Engineer: The target is the archaeal DNA-directed RNA polymerase subunit Rpo5: MKKGKVSIHEHGLVPRHEIMEGGEVKELLEKYKIKKEQLPKIKSSDPVIKEIKAVMGDVVKIKRRSRTAGKFISYRLVIE

The starting minibinder is: GESEEEIEEMLLQDMTMILDFFAKKGMTKGAQDVFLILQSEESIVDAVRKAVSTVRKLGEKEVMKDPKAAKAFKRMLRFLAQQ

Predicted structure:
């Protein structure tokens, strides 16, 4: 899904970022037969990553609100 | 008809159905590819094109044998035909 930049009123559109527990990560990787390193990356310096205190090696779950009020979950591997 | 946002959500659900089908059937390459398509920052049109290509290359016969996966695949094809 492609998402363009939005102006200062984006606060209501910022998706929720959550650190995944290790067991949850294992289940995700096994369900879809992927390796952690295949996930898209996000830097530990990213302001949202700093705010939730995620560290390198964590997998972050991003809960996006679609414009139709549906929810989609994206995953990112935190890197340096 | 439906809004652009509703169509996008429906297509994302269709691709998720295909992903789960590939994973359930042990079709590892297909599951990996569709999962990563869904994680990308691509437009919905490009994502659907890639997902359809993946199905055609890796599992069209299997997908068409499963009613729910076939329905998802057919809706994706209809969407592309209208582009």
């Amino acid at each position: 899904m492609k998402k363009g930049k939005v102006s200062i009123h984006e606060h209501g559109l910022v998706p929720r970022h959550e650190i995944m527990e290790g067991g949850e990560v294992k289940e995700l990787l096994e369900k879809y037969k992927i390796k952690k390193e295949q996930l898209p990356k996000i830097k530990s310096s990213d302001p949202v990553i700093k705010e939730i205190k995620a560290v390198m090696g964590d997998v972050v779950k991003i809960k996006r609100r679609s414009r139709t009020a549906g929810k989609f979950i994206s995953y990112r591997l935190v890197i340096e | 008809g439906e809004s652009e946002e509703e169509i996008e959500e429906m297509l994302l659900q269709d691709m998720t159905m295909i992903l789960d089908f590939f994973a359930k059937k042990g079709m590892t390459k297909g599951a990996q590819d569709v999962f990563l398509i869904l994680q990308s920052e691509e437009s919905i049109v490009d994502a659907v094109r890639k997902a359809v290509s993946t199905v055609r290359k890796l599992g069209e016969k299997e997908v068409m044998k499963d009613p729910k996966a076939a329905k998802a695949f057919k809706r994706m094809l209809r969407f592309l035909a209208q582009q």

Analyst: Every structure and outcome here is a computed prediction, not a measurement.

Engineer: How would you categorise the binder swap Q32D: affinity-enhancing, affinity-reducing or neutral?

Analyst: Affinity-reducing, by prediction, so the starting design stays the parent. Q32, on the binder's second helix, hydrogen-bonds to the backbone of target K33 and rests against K33 and I34. Aspartate is shorter and cannot donate that bond, which may explain the loss, though the variant has no reliable pose to inspect.

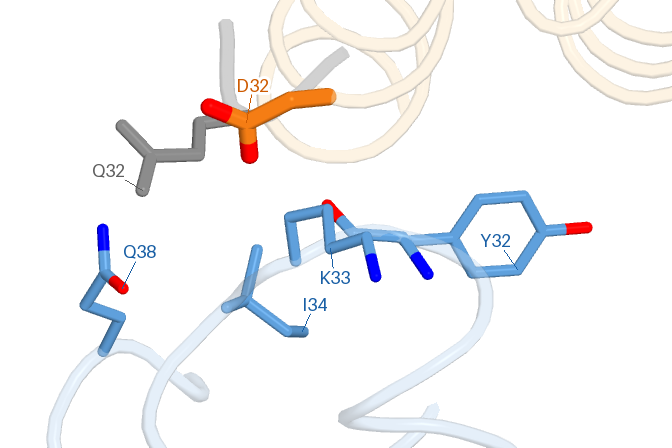
Binder swap Q32D, with the old side chain gray, the new one orange, and target Y32, K33, I34 and Q38 blue. Throughout, dashed lines are the polar contacts of just the one model drawn; the description keeps to bonds found in a majority of the models.

Engineer: What does F35Y do to affinity for the target?

Analyst: It sharply reduces predicted affinity, and the parent stays. Binder F35, on helix 2, nestles among target L28, Y32, I34, L39 and Y75. Tyrosine adds only a hydroxyl, yet the binder can no longer be placed with confidence. I infer that this hydrophobic pocket lacks the room or the partner for a polar group.

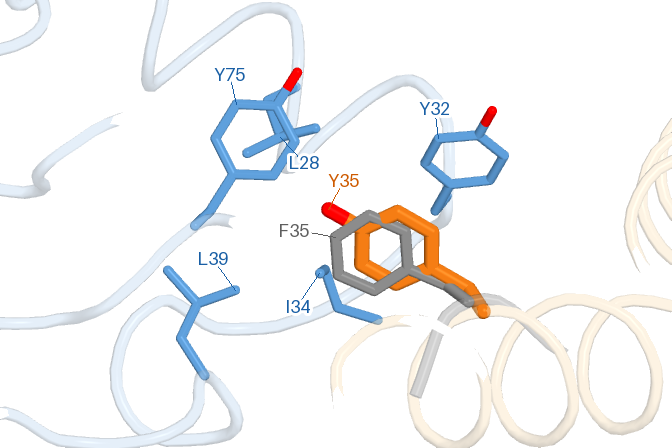
Binder swap F35Y among target L28, Y32, I34, L39 and Y75.

Engineer: Is the Q39D design a stronger binder?

Analyst: No, it is predicted to be weaker and is dropped. Binder Q39, further along helix 2, lies against target P40 and hydrogen-bonds to the backbone of Y75. With aspartate the pose is uncertain. A short, charged side chain plausibly fits poorly beside a proline ring and backbone carbonyls.

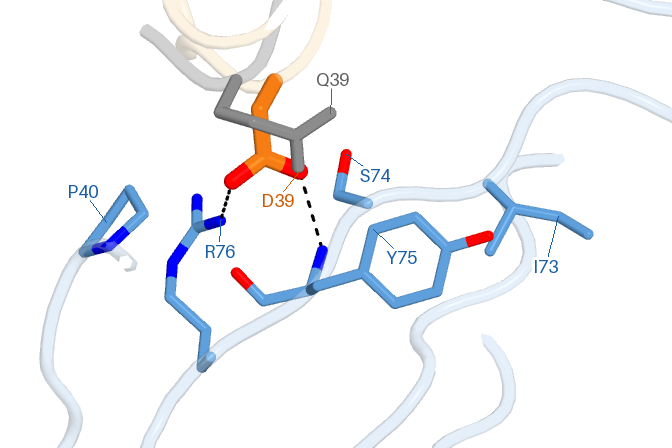
Binder swap Q39D beside target P40 and I73 through R76.

Engineer: Evaluate E8I/T16F/E42M: better, worse or equivalent?

Analyst: About equivalent in the predictions, so none is kept. On binder helix 1, T16 only grazes target F72, while the larger F16 settles against it. Binder positions 8 and 42 make no lasting contact before or after, and binder E9 moves from target T68 to F72. The added aromatic contact brings no net gain in this combination.

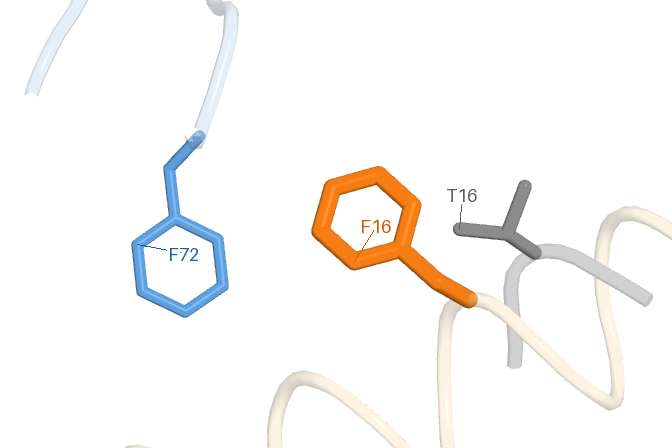
Binder swap T16F beside target F72.

Engineer: What's the binding verdict on E6V?

Analyst: No real change is predicted, and the parent stands. Binder E6, on helix 1, leans on target T68, which the shorter valine hardly reaches. Binder Q13 gains a hydrogen bond to T68, while binder E9 loses its contact there and E41 loses its salt bridge to target R76. The gains and losses may roughly cancel.

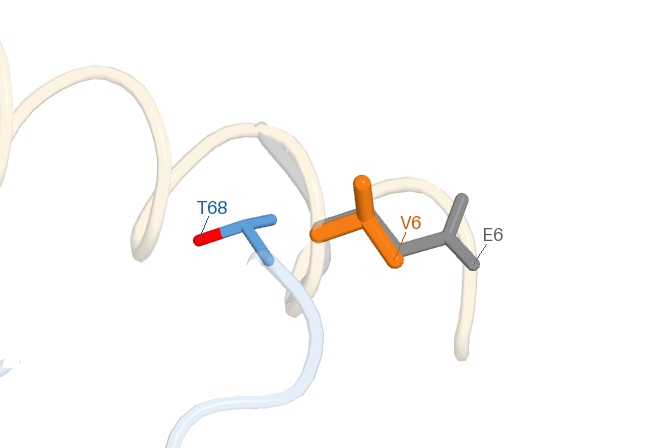
Binder swap E6V near target T68, with the old binder laid onto the new pose.

Engineer: Which category does Q39M fall into: enhancing, reducing or neutral?

Analyst: Neutral for computed affinity, so the binder keeps Q39. Methionine gives up the hydrogen bond to the backbone of target Y75, but lies along P40, S74 and Y75, and its own backbone bonds to target R76. That suggests packing can replace the glutamine's bond, and that aspartate's trouble is its charge or short reach.

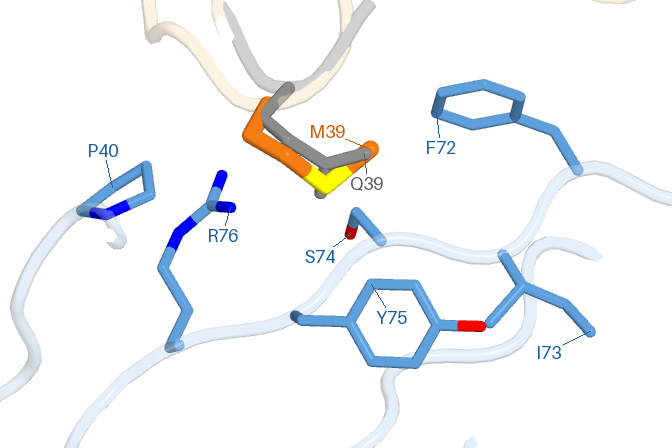
Binder swap Q39M beside target P40 and F72 through R76.

Engineer: What happens to affinity with L12A/Q13E/E42Q?

Analyst: It is predicted to stay about level, and the parent is unchanged. On binder helix 1, trimming L12 removes its contact with target F72, while E13 reaches target K71 where Q13 has no steady partner. Binder loop position 42 stays out of contact, and Q39 gains a hydrogen bond to the backbone of target I73. Those additions could mask a cost of L12A.

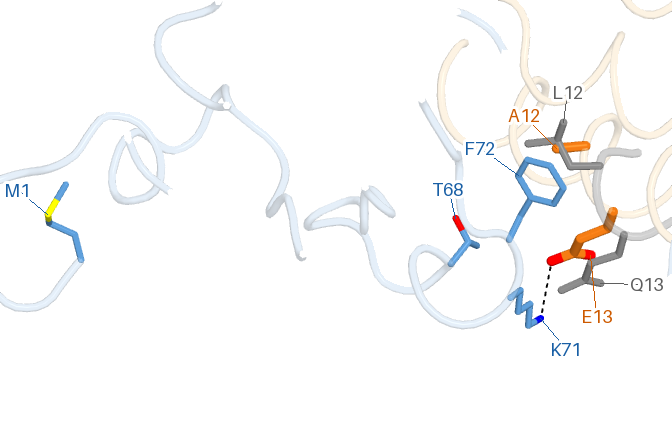
Binder swaps Q13E and L12A with target M1, T68, K71 and F72.

Engineer: Does D20P make a stronger binder?

Analyst: No, a weaker one by prediction, so D20 stays. This aspartate on binder helix 1 hydrogen-bonds to target Y32. Proline cannot make that side-chain bond and also tends to disrupt helices. Either could matter, and without a trustworthy pose I cannot separate them.

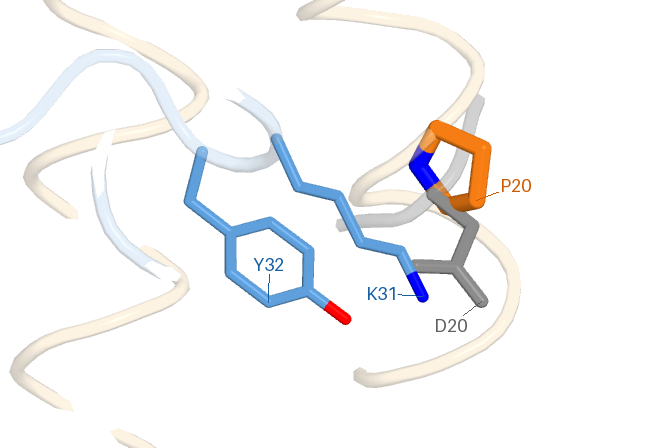
Binder swap D20P near target K31 and Y32, with the variant laid onto the parent's pose.

Engineer: Is E8Y better, worse or equivalent?

Analyst: Roughly equivalent as modelled, and it isn't carried forward. Binder E8, on helix 1, has no steady partner, whereas tyrosine touches target S7, I8 and H11 and hydrogen-bonds to the backbones of I8 and H9. The pose shifts, and the backbones of binder S40, E42 and I44 bond to target H9, I8 and V6, respectively. New contacts alone evidently don't guarantee a better prediction.

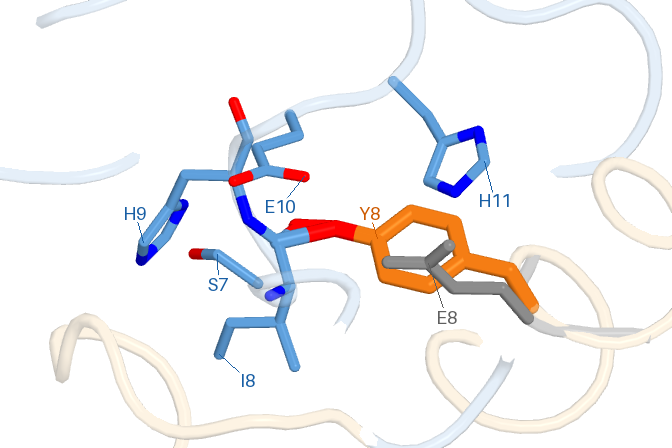
Binder swap E8Y beside target S7 through H11, with the old binder laid onto the new pose.

Engineer: What's the verdict on E9L?

Analyst: Favorable: much stronger predicted binding, and this design becomes the parent. On binder helix 1, E9 rests on target T68, whereas leucine tucks against R64, R65, S66 and A69. The pose shifts, so that binder E6 hydrogen-bonds to target T68, E8 forms a salt bridge with target R64, and M10 meets target A69. Despite its arginines, this patch seems to prefer a nonpolar partner, perhaps because their hydrocarbon stems offer a surface for packing.

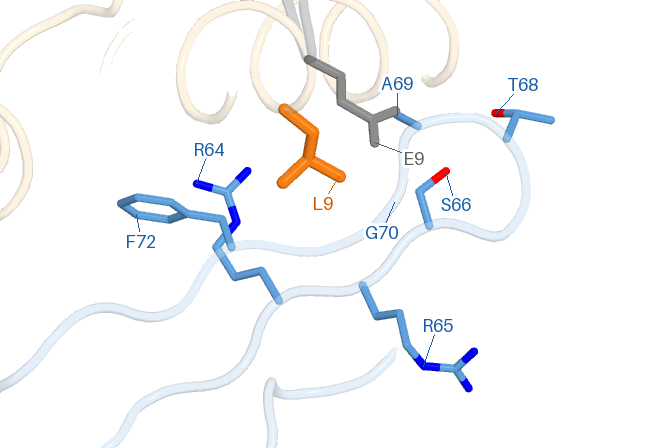
Binder swap E9L with target R64, R65, S66, T68, A69, G70 and F72.

Engineer: On that parent, how would you categorise E41N?

Analyst: Affinity-neutral in the predictions, so E41 remains. This binder loop residue forms a salt bridge with target R76, which the uncharged asparagine only brushes. The bridge appears to contribute little, as is common when water competes for both charges.

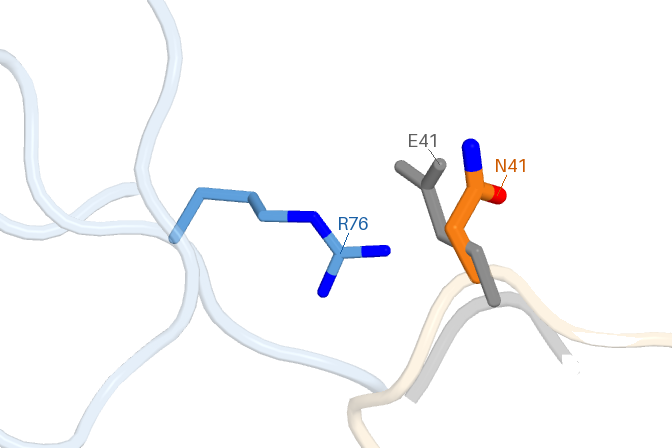
Binder swap E41N beside target R76.

Engineer: What does E5I do to affinity?

Analyst: It leaves predicted affinity about the same and isn't adopted. Binder E5, early in helix 1, scarcely reaches target R64, while isoleucine sits against target H11. Target A69 gains a contact with binder E6 and loses one with M10, which looks like an even trade.

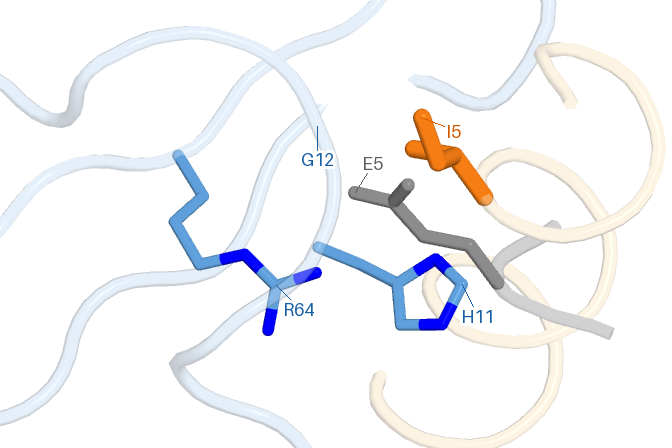
Binder swap E5I near target H11, G12 and R64.

Engineer: Is the L38A design a stronger binder?

Analyst: No, it is expected to bind about as well, so the parent holds. Leucine and alanine at this helix 2 position both touch target F72, suggesting the extra bulk is unnecessary. Binder Q39 gains a hydrogen bond to the backbone of target I73 and a contact with Y75, while binder A23 parts from target Y32.

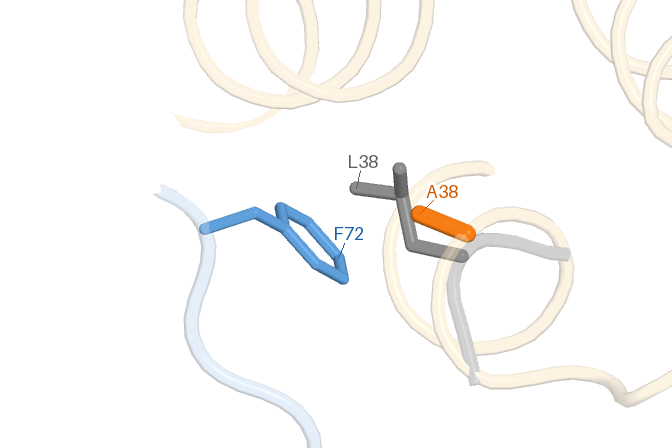
Binder swap L38A beside target F72.

Engineer: Evaluate D20L: better binder, worse binder or equivalent?

Analyst: A far worse binder by prediction, and it is discarded. In this parent, binder D20 forms a salt bridge with target K31 as well as its hydrogen bond to Y32. Leucine makes neither and only skims Y32. Binder A23 and Q32 also lose packing against target Y32 and K33, respectively, although L36 gains some against target I34. Since leucine suits helices, the lost polar contacts are the likelier cause, which would fit proline too.

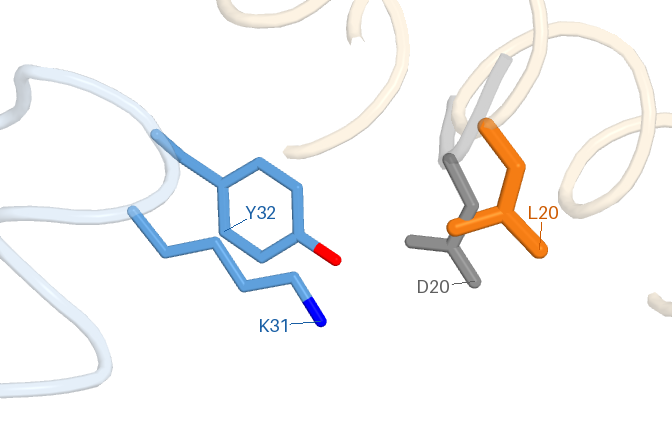
Binder swap D20L beside target K31 and Y32.

Engineer: What's the binding verdict on Q13T?

Analyst: Unfavorable: weaker predicted binding, so Q13 stays. From binder helix 1, the glutamine now hydrogen-bonds to the backbones of target A69 and K71. Threonine keeps only the bond to A69, probably because it is too short to span both.

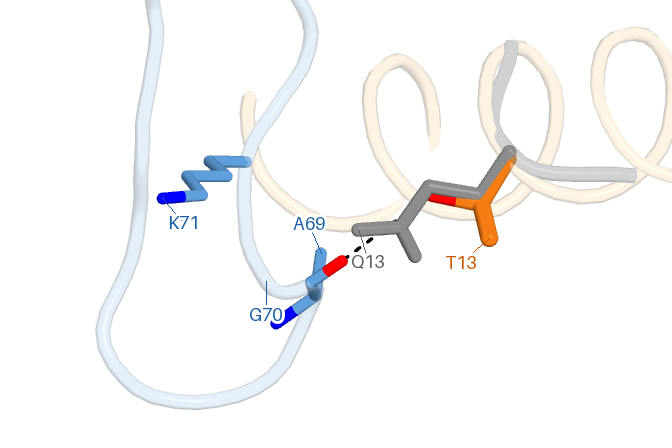
Binder swap Q13T beside target A69, G70 and K71.

Engineer: Is L19A affinity-enhancing, affinity-reducing or neutral?

Analyst: Enhancing, as computed, and it joins E9L in the new parent. Binder L19, on helix 1, presses against target Y32, which alanine only just reaches. Binder E6 and L36 gain contacts with target A69 and I34, while binder M10, A23 and F35 lose theirs with target A69, Y32 and L39, respectively. A smaller residue may let the helices settle more comfortably, but the contacts don't clearly explain the gain.

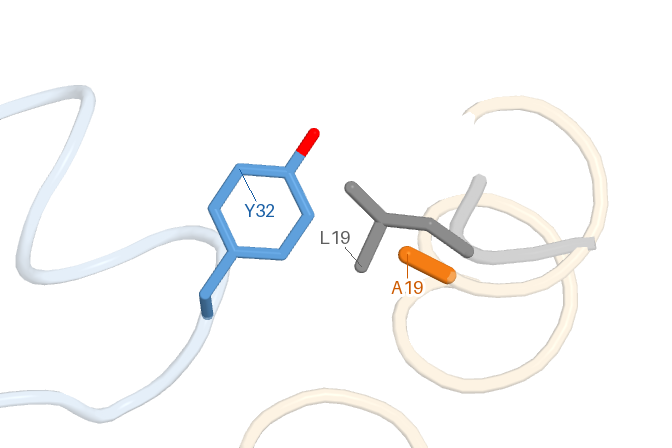
Binder swap L19A beside target Y32.

Engineer: How does K65S affect affinity?

Analyst: It leaves modelled affinity essentially alone and isn't kept. Binder position 65 is on helix 4, and neither lysine nor serine there holds any contact with the target.

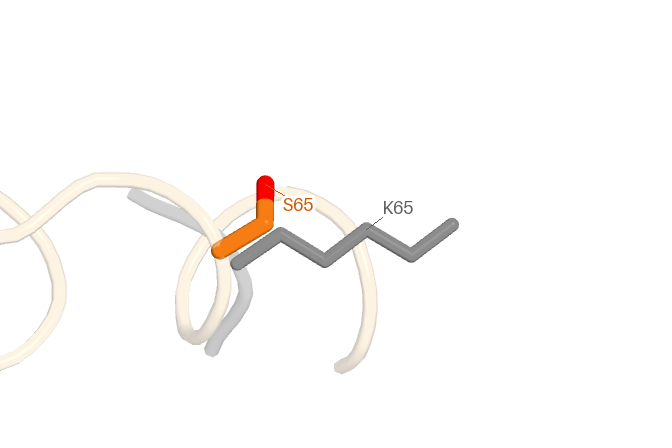
Binder swap K65S, with no target residue close enough to draw.

Engineer: Does the A47R design bind more strongly?

Analyst: No, about equally in the predictions, so the parent stays. Binder A47, on helix 3, has no steady target contact. Arginine brings a positive charge near target R64, an unpromising pairing that carries no evident cost here.

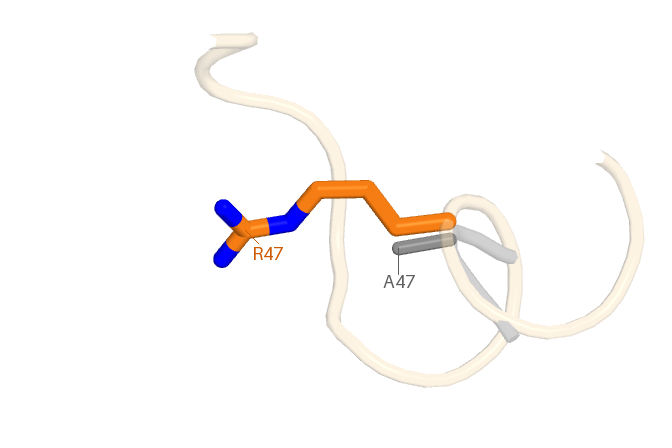
Binder swap A47R, with no target residue near enough to be shown.

Engineer: How does E2P/L38A/A47R compare: better, worse or equivalent?

Analyst: A better binder by prediction, and all three swaps are kept. Binder position 2, in the opening loop, and position 47 make no steady target contact before or after, while A38 touches target F72 as leucine does. Binder D20 gains packing against target Y32, and Q39 gains packing against target Y75 and a hydrogen bond to the I73 backbone. L38A and A47R are each neutral alone, L38A on an earlier parent, and E2P never appears alone, so the credit belongs to the combination.

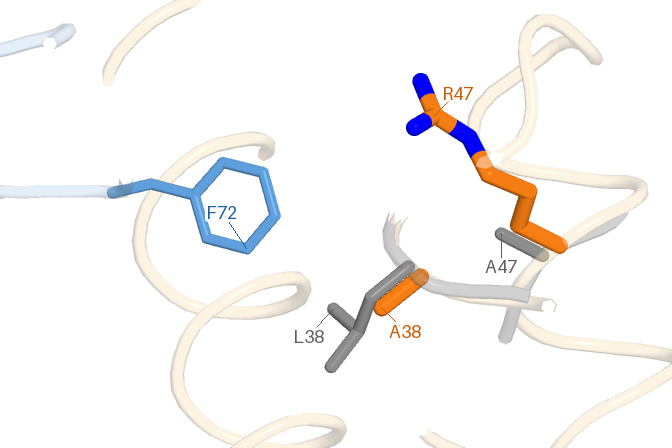
Binder swaps L38A and A47R, with target F72.

Engineer: Which design is best overall?

Analyst: The one carrying E2P/E9L/L19A/L38A/A47R. It is predicted to bind far better than the start, with a confidently modelled interface: GPSEEEIELMLLQDMTMIADFFAKKGMTKGAQDVFLIAQSEESIVDRVRKAVSTVRKLGEKEVMKDPKAAKAFKRMLRFLAQQ

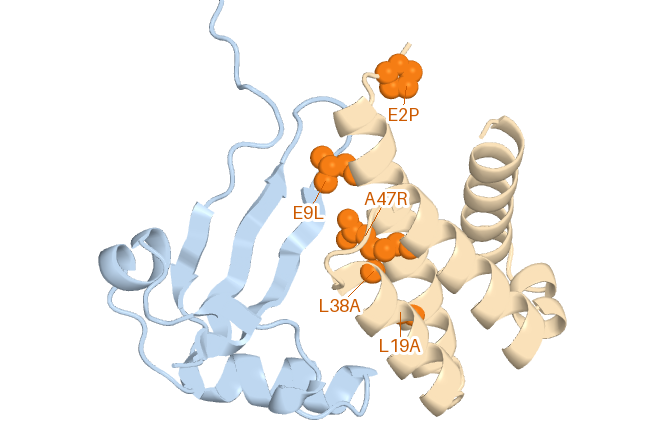
The whole final complex, with the target pale blue, the binder pale orange and the side chains that differ from the start as orange spheres.

Engineer: What does this target want from a binder?

Analyst: The predictions favor an interface carried by binder helices 1 and 2, with two hydrophobic anchors. Leucine at position 9 lies against target L13, R64 through S66, A69 and F72 in the final design, and phenylalanine at 35 sits among target L28, Y32, I34 and Y75.

Around these, they favor polar side chains with suitable reach. Binder Q13 bonds to the target backbone at A69 and K71, Q32 does so at K33, and binder D20 pairs with target K31 and Y32. Binder position 39 accepts a long, uncharged residue, either glutamine or methionine. Alanine is preferred to leucine at 19, while P2, A38 and R47 are favored only as a set.

On the binder, the predictions argue most strongly against tyrosine at 35 and leucine at 20, and also against proline at 20, aspartate at 32 or 39, and threonine at 13. They show little response to the single swaps at 5, 6, 8, 41 and 65, even where those add contacts.